# Nanobody designs against an Alkalibaculum bacchi metal-binding protein

The target was a metal-binding protein from Alkalibaculum bacchi, or possibly one domain of it. The site spanned a helix, a neighboring strand and nearby loop residues, where arginines lay among hydrophobic side chains.

Target sequence: MDKKRTLNLYGFGCTPAMERVISAVDTMSHDEILIVNCDTSCVSGKIRRMCMEKNYRLEIYRIDKNTMRYIISFHNE

Starting nanobody (VHH) sequence: QVKLEESGGGSVQAGGSLRLSCAASGHIASGQVMGWFRQVPGKEREGVARIIVGYNVRWYADSVRDRFTISQDNAKNTVYLQMNSLKLEDTAIYYCTLDRDPDAIEGDEADVWGQGTQVTVSS

Computed backbone of the complex, before any changes:
Amino acid sequence: MDKKRTLNLYGFGCTPAMERVISAVDTMSHDEILIVNCDTSCVSGKIRRMCMEKNYRLEIYRIDKNTMRYIISFHNE
Amino acid sequence: QVKLEESGGGSVQAGGSLRLSCAASGHIASGQVMGWFRQVPGKEREGVARIIVGYNVRWYADSVRDRFTISQDNAKNTVYLQMNSLKLEDTAIYYCTLDRDPDAIEGDEADVWGQGTQVTVSS
Repeated sequence: MDKKRTLNLYGFGCTPAMERVISAVDTMSHDEILIVNCDTSCVSGKIRRMCMEKNYRLEIYRIDKNTMRYIISFHNE
Repeated sequence: QVKLEESGGGSVQAGGSLRLSCAASGHIASGQVMGWFRQVPGKEREGVARIIVGYNVRWYADSVRDRFTISQDNAKNTVYLQMNSLKLEDTAIYYCTLDRDPDAIEGDEADVWGQGTQVTVSS
């Protein structure tokens, strides 16, 4: 039932990367899962803070040496 | 001072599952980080999974991705680690940990450590 959308953010500065994350989240439907792959370390704290403030579900993984994966959804368990 | 008590460790065959529990002796405030580290004797300890208490934010080591799940029961001041598809390399002493700062979710240190519980995976 859940639809997955992937956002690959490689080589961005922190501000433009976070702007793209916010834009993607603002257009998500409640049954979507947003997967963000990002090589910009400073975005990690911004994503975490957004998800805490909005009570979004967030899972964080390091998927290789330079890339973090953030899995964001509206489902609150 | 808060004390952490692990349970649920033991021996299991590869491919099997175990569920670890960690109960805190006192109140755990929202925003604090609970989770699990593990250590094979003679090696450095490593983070396994962490959760920000009171929030739906989790961190996992790459080595346990898609196999382990951390969850919380805030009414009981308890976190759980569901370990599925266990492998020989998951054999270790598993320590429950607590940190007061949510930024610790991605860190490799902890303020409070439990006594550890042995998990042994055999072929």

Residues are numbered sequentially along each chain, not by an antibody scheme. All structures and binding changes described here were computed, not measured.

The binder's CDR2 and adjoining framework ran along the target strand, making backbone hydrogen bonds to target Leu58 and Ile60. CDR2 and CDR3 also met the target helix around Arg48 and Met52. Every swap was made in the binder, and each design was compared with the template, the best design up to that point.

## Design 1: Tyr55 to Phe, Asn56 to Leu, Val57 to Tyr

In CDR2, Tyr55 had rested on target Met52, and Val57 on target Arg48 and Leu58. Asn56 had touched target Arg57 and hydrogen-bonded to Leu58, His75 and Asn76. Predicted affinity was far lower after these swaps, and no reliable binding pose emerged. Lost polar groups or crowding by the new tyrosine could have been responsible.

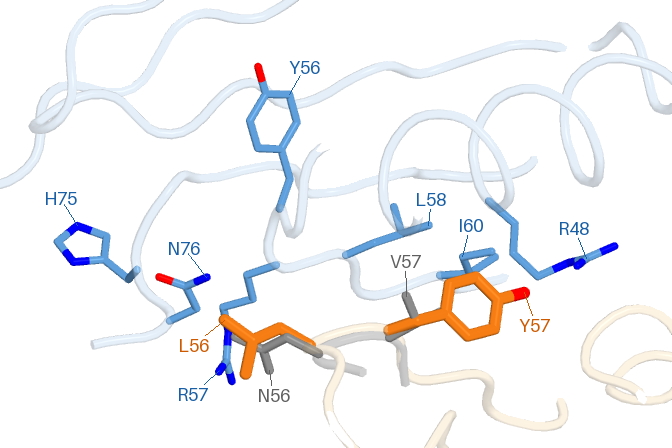
Asn56 to Leu and Val57 to Tyr near target Arg48, Arg57, Leu58 and His75, with old side chains gray, new ones orange and target residues blue. Dashes in these pictures mark polar contacts in a single prediction; the description keeps to bonds found in a majority of the models.

## Design 2: Ile105 to Leu

Ile105, in CDR3, had lain against target Arg48. With leucine there, predicted affinity was about the same, and the template stayed. Leucine kept the contact, as might be expected of a similarly sized hydrophobic residue. Elsewhere, binder Arg58 gained a salt bridge to target Glu77, while binder Glu106 lost its bridge to target Arg48.

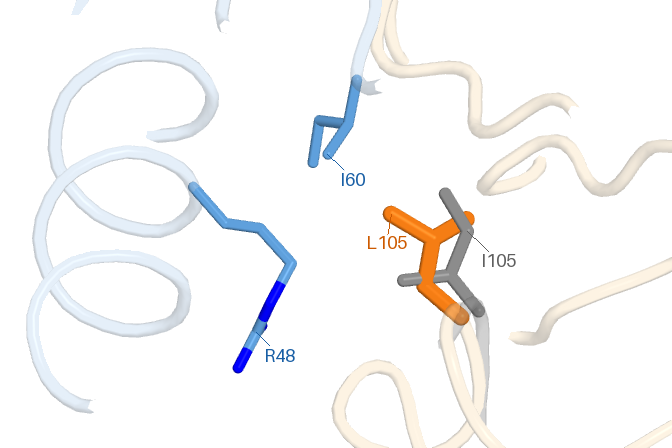
Ile105 to Leu beside target Arg48 and Ile60.

## Design 3: Asn56 to Leu, Val57 to Ala, Arg58 to Trp

Asn56 had hydrogen-bonded to target His75 and Asn76, Val57 had touched target Arg48 and Leu58, and Arg58 had sat near the like-charged target Arg57. The combination was expected to hurt.

The backbone pairing survived, and Trp58 leaned on target Arg57. However, Leu56 touched target His75 without hydrogen-bonding to it or to Asn76, Ala57 reached only target Leu58, and binder Glu106 lost its salt bridge. These losses may have outweighed any relief of charge repulsion.

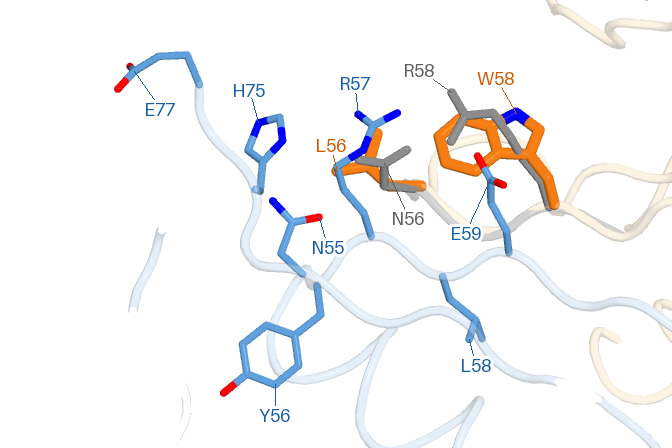
Asn56 to Leu and Arg58 to Trp near target Arg57, Leu58, Glu59 and His75.

## Design 4: Tyr55 to Leu, Val57 to Ile, Ile105 to Gln

The original residues had covered target Met52 (Tyr55), Leu58 (Val57) and Arg48 (Val57 and Ile105). These swaps were expected to hurt greatly. The model could not place the binder with confidence, so no contacts were available to show which swap mattered.

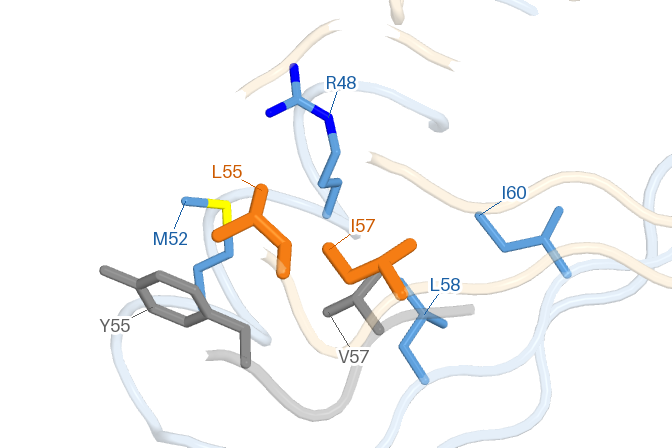
Val57 to Ile and Tyr55 to Leu near target Arg48, Met52, Leu58 and Ile60.

## Design 5: Tyr55 to Gln, Arg58 to Lys, Asp103 to Ile

Tyr55 had contacted target Met52, Arg58 had paired with the target strand, and Asp103 in CDR3 had formed a salt bridge with target Arg48. Predicted affinity fell sharply, again without a dependable pose. Removing both an aromatic ring and an acid from the helix contact was a plausible cause.

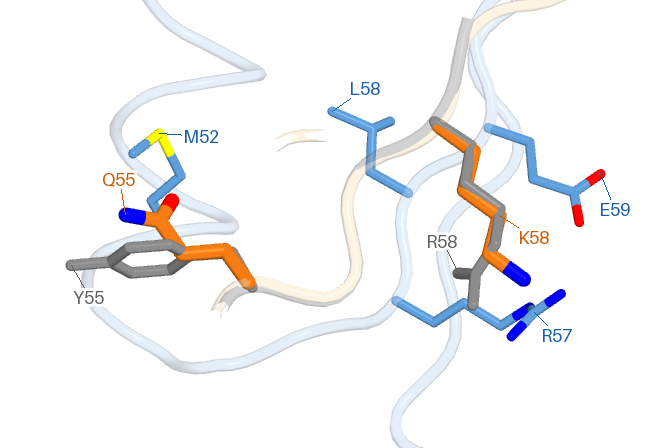
Arg58 to Lys and Tyr55 to Gln, laid onto the earlier design's pose, near target Met52, Arg57, Leu58 and Glu59.

## Design 6: Tyr55 to Gln

Here only the tyrosine on target Met52 changed. Predicted affinity was lower. Glutamine still reached the methionine, but a polar amide probably covered it less well than a ring. The drop was smaller than in design 5, suggesting that the other swaps there had added to the loss.

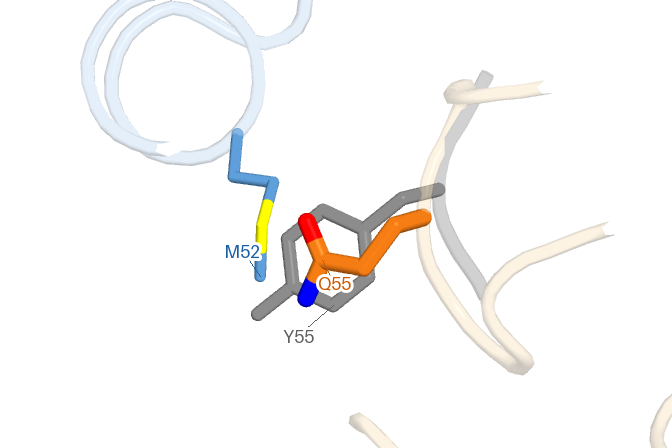
Tyr55 to Gln beside target Met52.

## Design 7: Tyr55 to Arg

The same ring on target Met52 gave way to a long, charged side chain. This swap was expected to hurt. Arginine maintained the contact, though binder Glu106 lost its salt bridge to target Arg48. As with glutamine, the missing ring may have mattered.

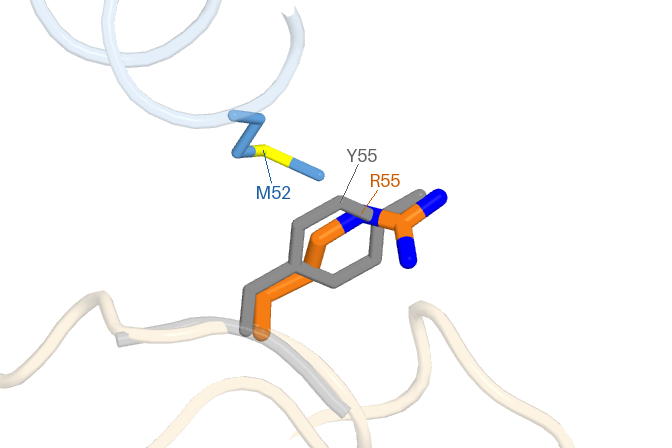
Tyr55 to Arg beside target Met52.

## Design 8: Tyr55 to Met

A flexible hydrophobic residue replaced the tyrosine against target Met52. The result was lower predicted affinity, although the two methionines touched. Since polar, charged and hydrophobic replacements all fell short, the likely common cause was loss of the flat aromatic face, a good partner for methionine sulfur.

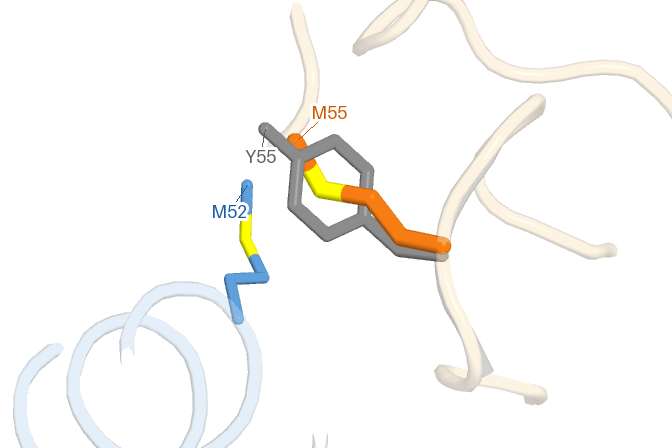
Tyr55 to Met beside target Met52.

## Design 9: Val57 to Ile, Glu106 to Asp, Gly107 to Arg

Val57 had touched target Arg48 and Leu58. In CDR3, Glu106 had hydrogen-bonded to target Ser44 and formed a salt bridge with Arg48, while Gly107 had no steady contact. Together the swaps were expected to help, and this design became the template.

Ile57 left target Arg48 and nestled against Cys51, Met52 and Leu58. Asp106 kept only the bond to target Ser44, and Arg107 found no lasting partner. Better filling of the hydrophobic patch between helix and strand was a reasonable explanation, although no swap was tested alone. Ile57 had also appeared in design 4, so its value could not be judged from that combination.

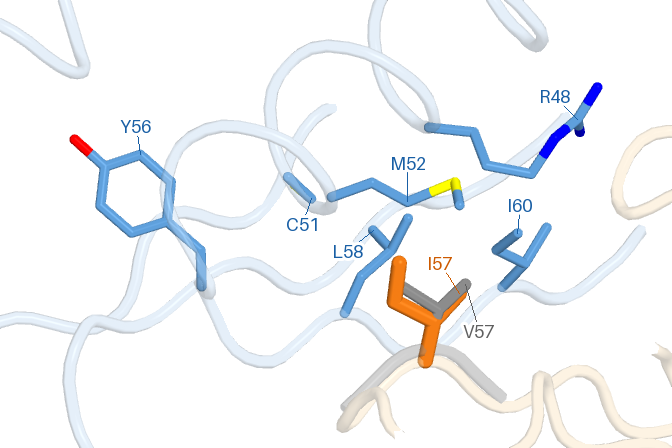
Val57 to Ile among target Arg48, Cys51, Met52 and Leu58.

## Design 10: Ala29 to Ser, Asn56 to Asp

Ala29, in CDR1, had made no steady contact. Asn56 had lain against target Arg57, with its backbone bonded to target Leu58. Predicted affinity was higher, and both swaps entered the template.

Asp56 kept those contacts, added a salt bridge to target Arg57 and hydrogen-bonded to target His75. Ser29 stayed out of the interface, so the new charge pair was the likelier source of the gain.

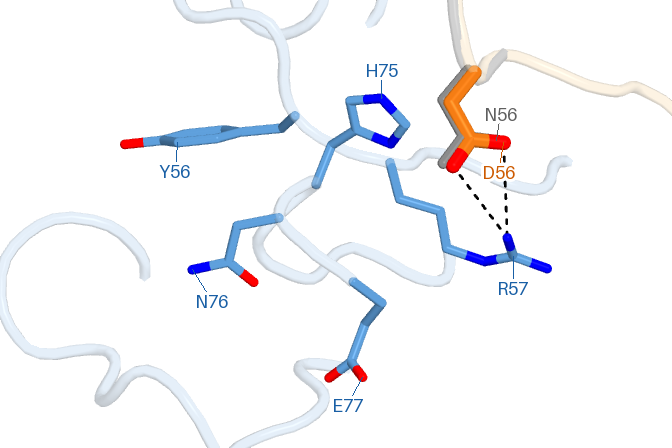
Asn56 to Asp near target Arg57, His75 and Asn76.

## Design 11: Asp56 to Asn, Asp106 to Glu

Asp56 had engaged target Arg57 and His75, and Asp106 had bonded to target Ser44. Restoring the starting residues was expected to hurt.

Asn56 lost the salt bridge and the His75 contact. Glu106 regained its bridge to target Arg48, but binder Asp103 lost one to target Arg49. The outcome fitted a preference for an acid at binder position 56, without isolating it.

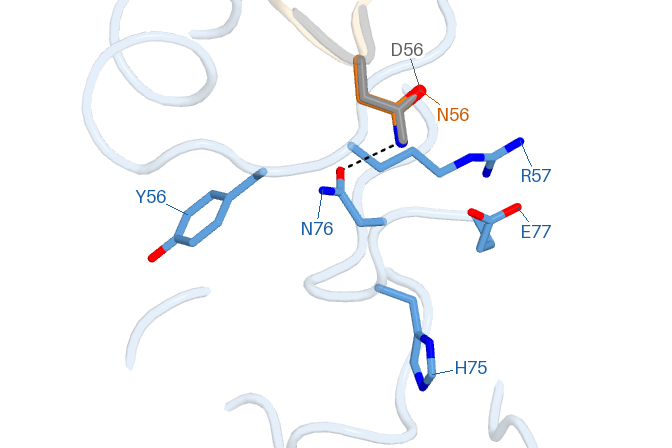
Asp56 to Asn near target Arg57, His75 and Asn76.

## Design 12: Val53 to Ile

Val53 sat in CDR2 without a steady target contact. Predicted affinity was essentially unchanged, and the swap was not kept. Isoleucine found no partner either, which probably explained the lack of effect.

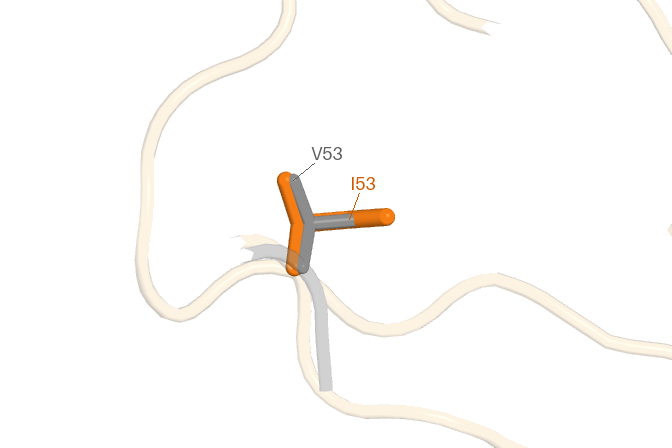
Val53 to Ile, with no target residue close enough to be drawn.

## Design 13: Ile105 to Phe

In the current template, Ile105 only grazed target Arg48. Phenylalanine raised the predicted affinity and was carried forward.

The ring lay against both target Arg48 and Ile60, and binder Asp106 gained a salt bridge to Arg48. Binder Asp56 lost its hydrogen bond to target His75, and binder Tyr60 its contact with target Tyr61. The ring apparently more than compensated by spanning helix and strand, which leucine had not done in design 2.

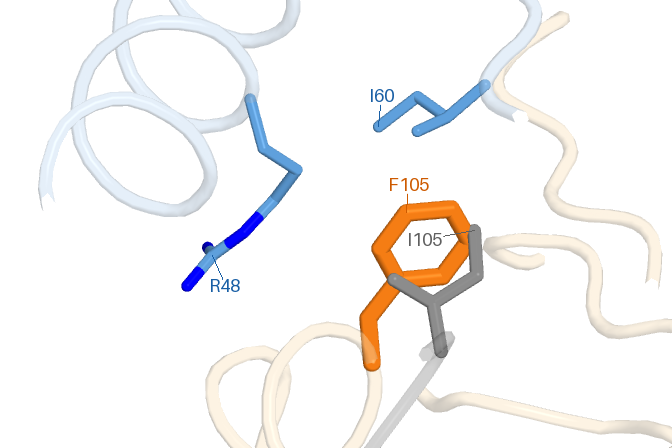
Ile105 to Phe beside target Arg48 and Ile60.

## Design 14: Ile52 to Glu, Asp106 to Thr

Ile52, in CDR2, had rested on target Arg48 and Met52, and Asp106 had formed a salt bridge with Arg48. Predicted affinity was much lower with these swaps.

Glu52 formed its own bridge to target Arg48 but gave up the hydrophobic contacts. Thr106 had no steady partner, and binder Pro102 came away from target Met52. The new charge pair seemed a poor trade for the old one plus the packing around the methionine.

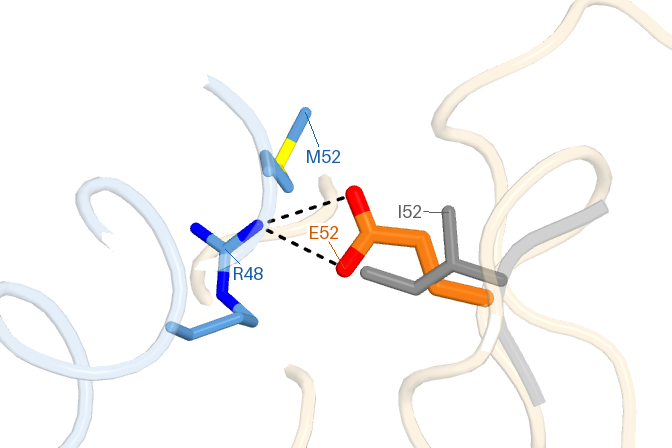
Ile52 to Glu beside target Arg48 and Met52.

## Design 15: Asp56 to Asn, Pro102 to Tyr, Asp106 to Glu

Asp56 and Asp106 had paired with target Arg57 and Arg48 respectively, and Pro102 in CDR3 had touched target Met52. This set was expected to hurt substantially.

Both salt bridges disappeared. Tyr102 left the methionine and only brushed target Arg48 and Arg49, while Glu106 contacted target Ser44, Arg62 and Met68. The loss exceeded that in design 11, hinting that the proline helped shape CDR3, though the templates differed.

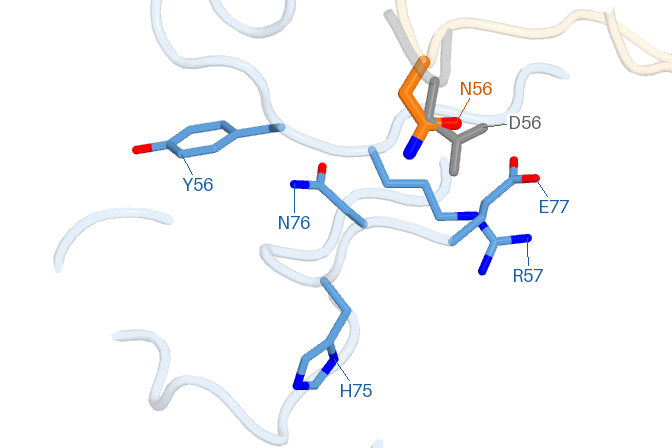
Asp56 to Asn near target Tyr56, Arg57 and His75.

## Design 16: Asp56 to Asn, Phe105 to Leu

Asp56 had met target Arg57 and His75, while Phe105 had spanned target Arg48 and Ile60. Changing both left predicted affinity far lower.

Asn56 lost the salt bridge and the His75 contact, and Leu105 reached only target Arg48. Binder Asp106 traded its bridge to Arg48 for a hydrogen bond to target Ser44. Weakening two separate parts of the interface probably accounted for the size of the drop.

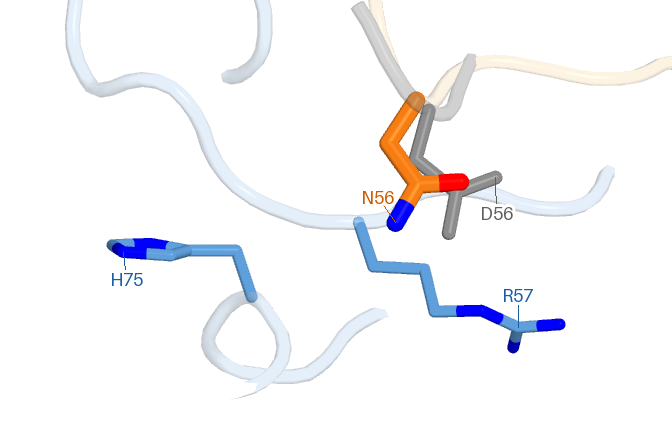
Asp56 to Asn beside target Arg57 and His75.

## The final design

Design 13 was the best overall, with a confidently modelled interface and far higher predicted affinity than the start. It carried Ala29 to Ser, Asn56 to Asp, Val57 to Ile, Ile105 to Phe, Glu106 to Asp and Gly107 to Arg.

Final sequence: QVKLEESGGGSVQAGGSLRLSCAASGHISSGQVMGWFRQVPGKEREGVARIIVGYDIRWYADSVRDRFTISQDNAKNTVYLQMNSLKLEDTAIYYCTLDRDPDAFDRDEADVWGQGTQVTVSS

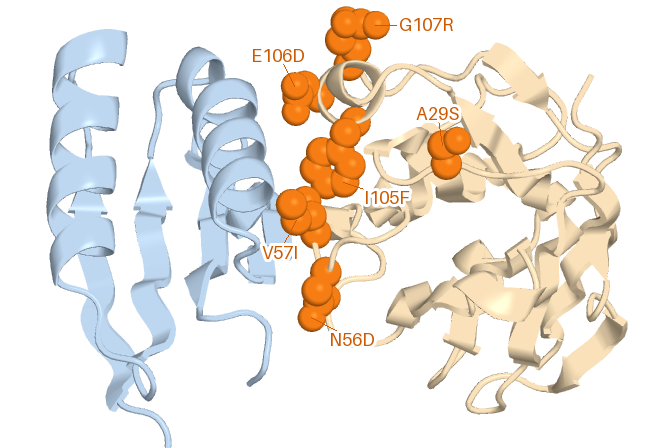
The final complex, with the target pale blue, the binder pale orange and side chains that differ from the start as orange spheres.

## What this target wants from a binder

The predictions favored backbone pairing with target Leu58 and Ile60, next to hydrophobic cover for the helix. Binder Ile52, Tyr55, Ile57 and Pro102 surrounded target Met52, while Phe105 joined target Arg48 to Ile60. Single swaps supported tyrosine at 55 and phenylalanine at 105, making aromatic side chains there the best-grounded choices.

Around this core, the predictions favored acids facing the target's arginines: binder Asp56 for Arg57, Asp103 for Arg48 and Arg49, and Asp106 for Arg48. Support for these acids, and for Ile57, came from contacts and combined swaps. Binder positions 29, 53 and 107 offered no steady contact.

The changes to avoid, on these predictions, were nonaromatic residues at binder position 55, smaller aliphatic ones at 105 and, less certainly, neutralizing the acids, replacing Pro102 or putting a charge in place of Ile52.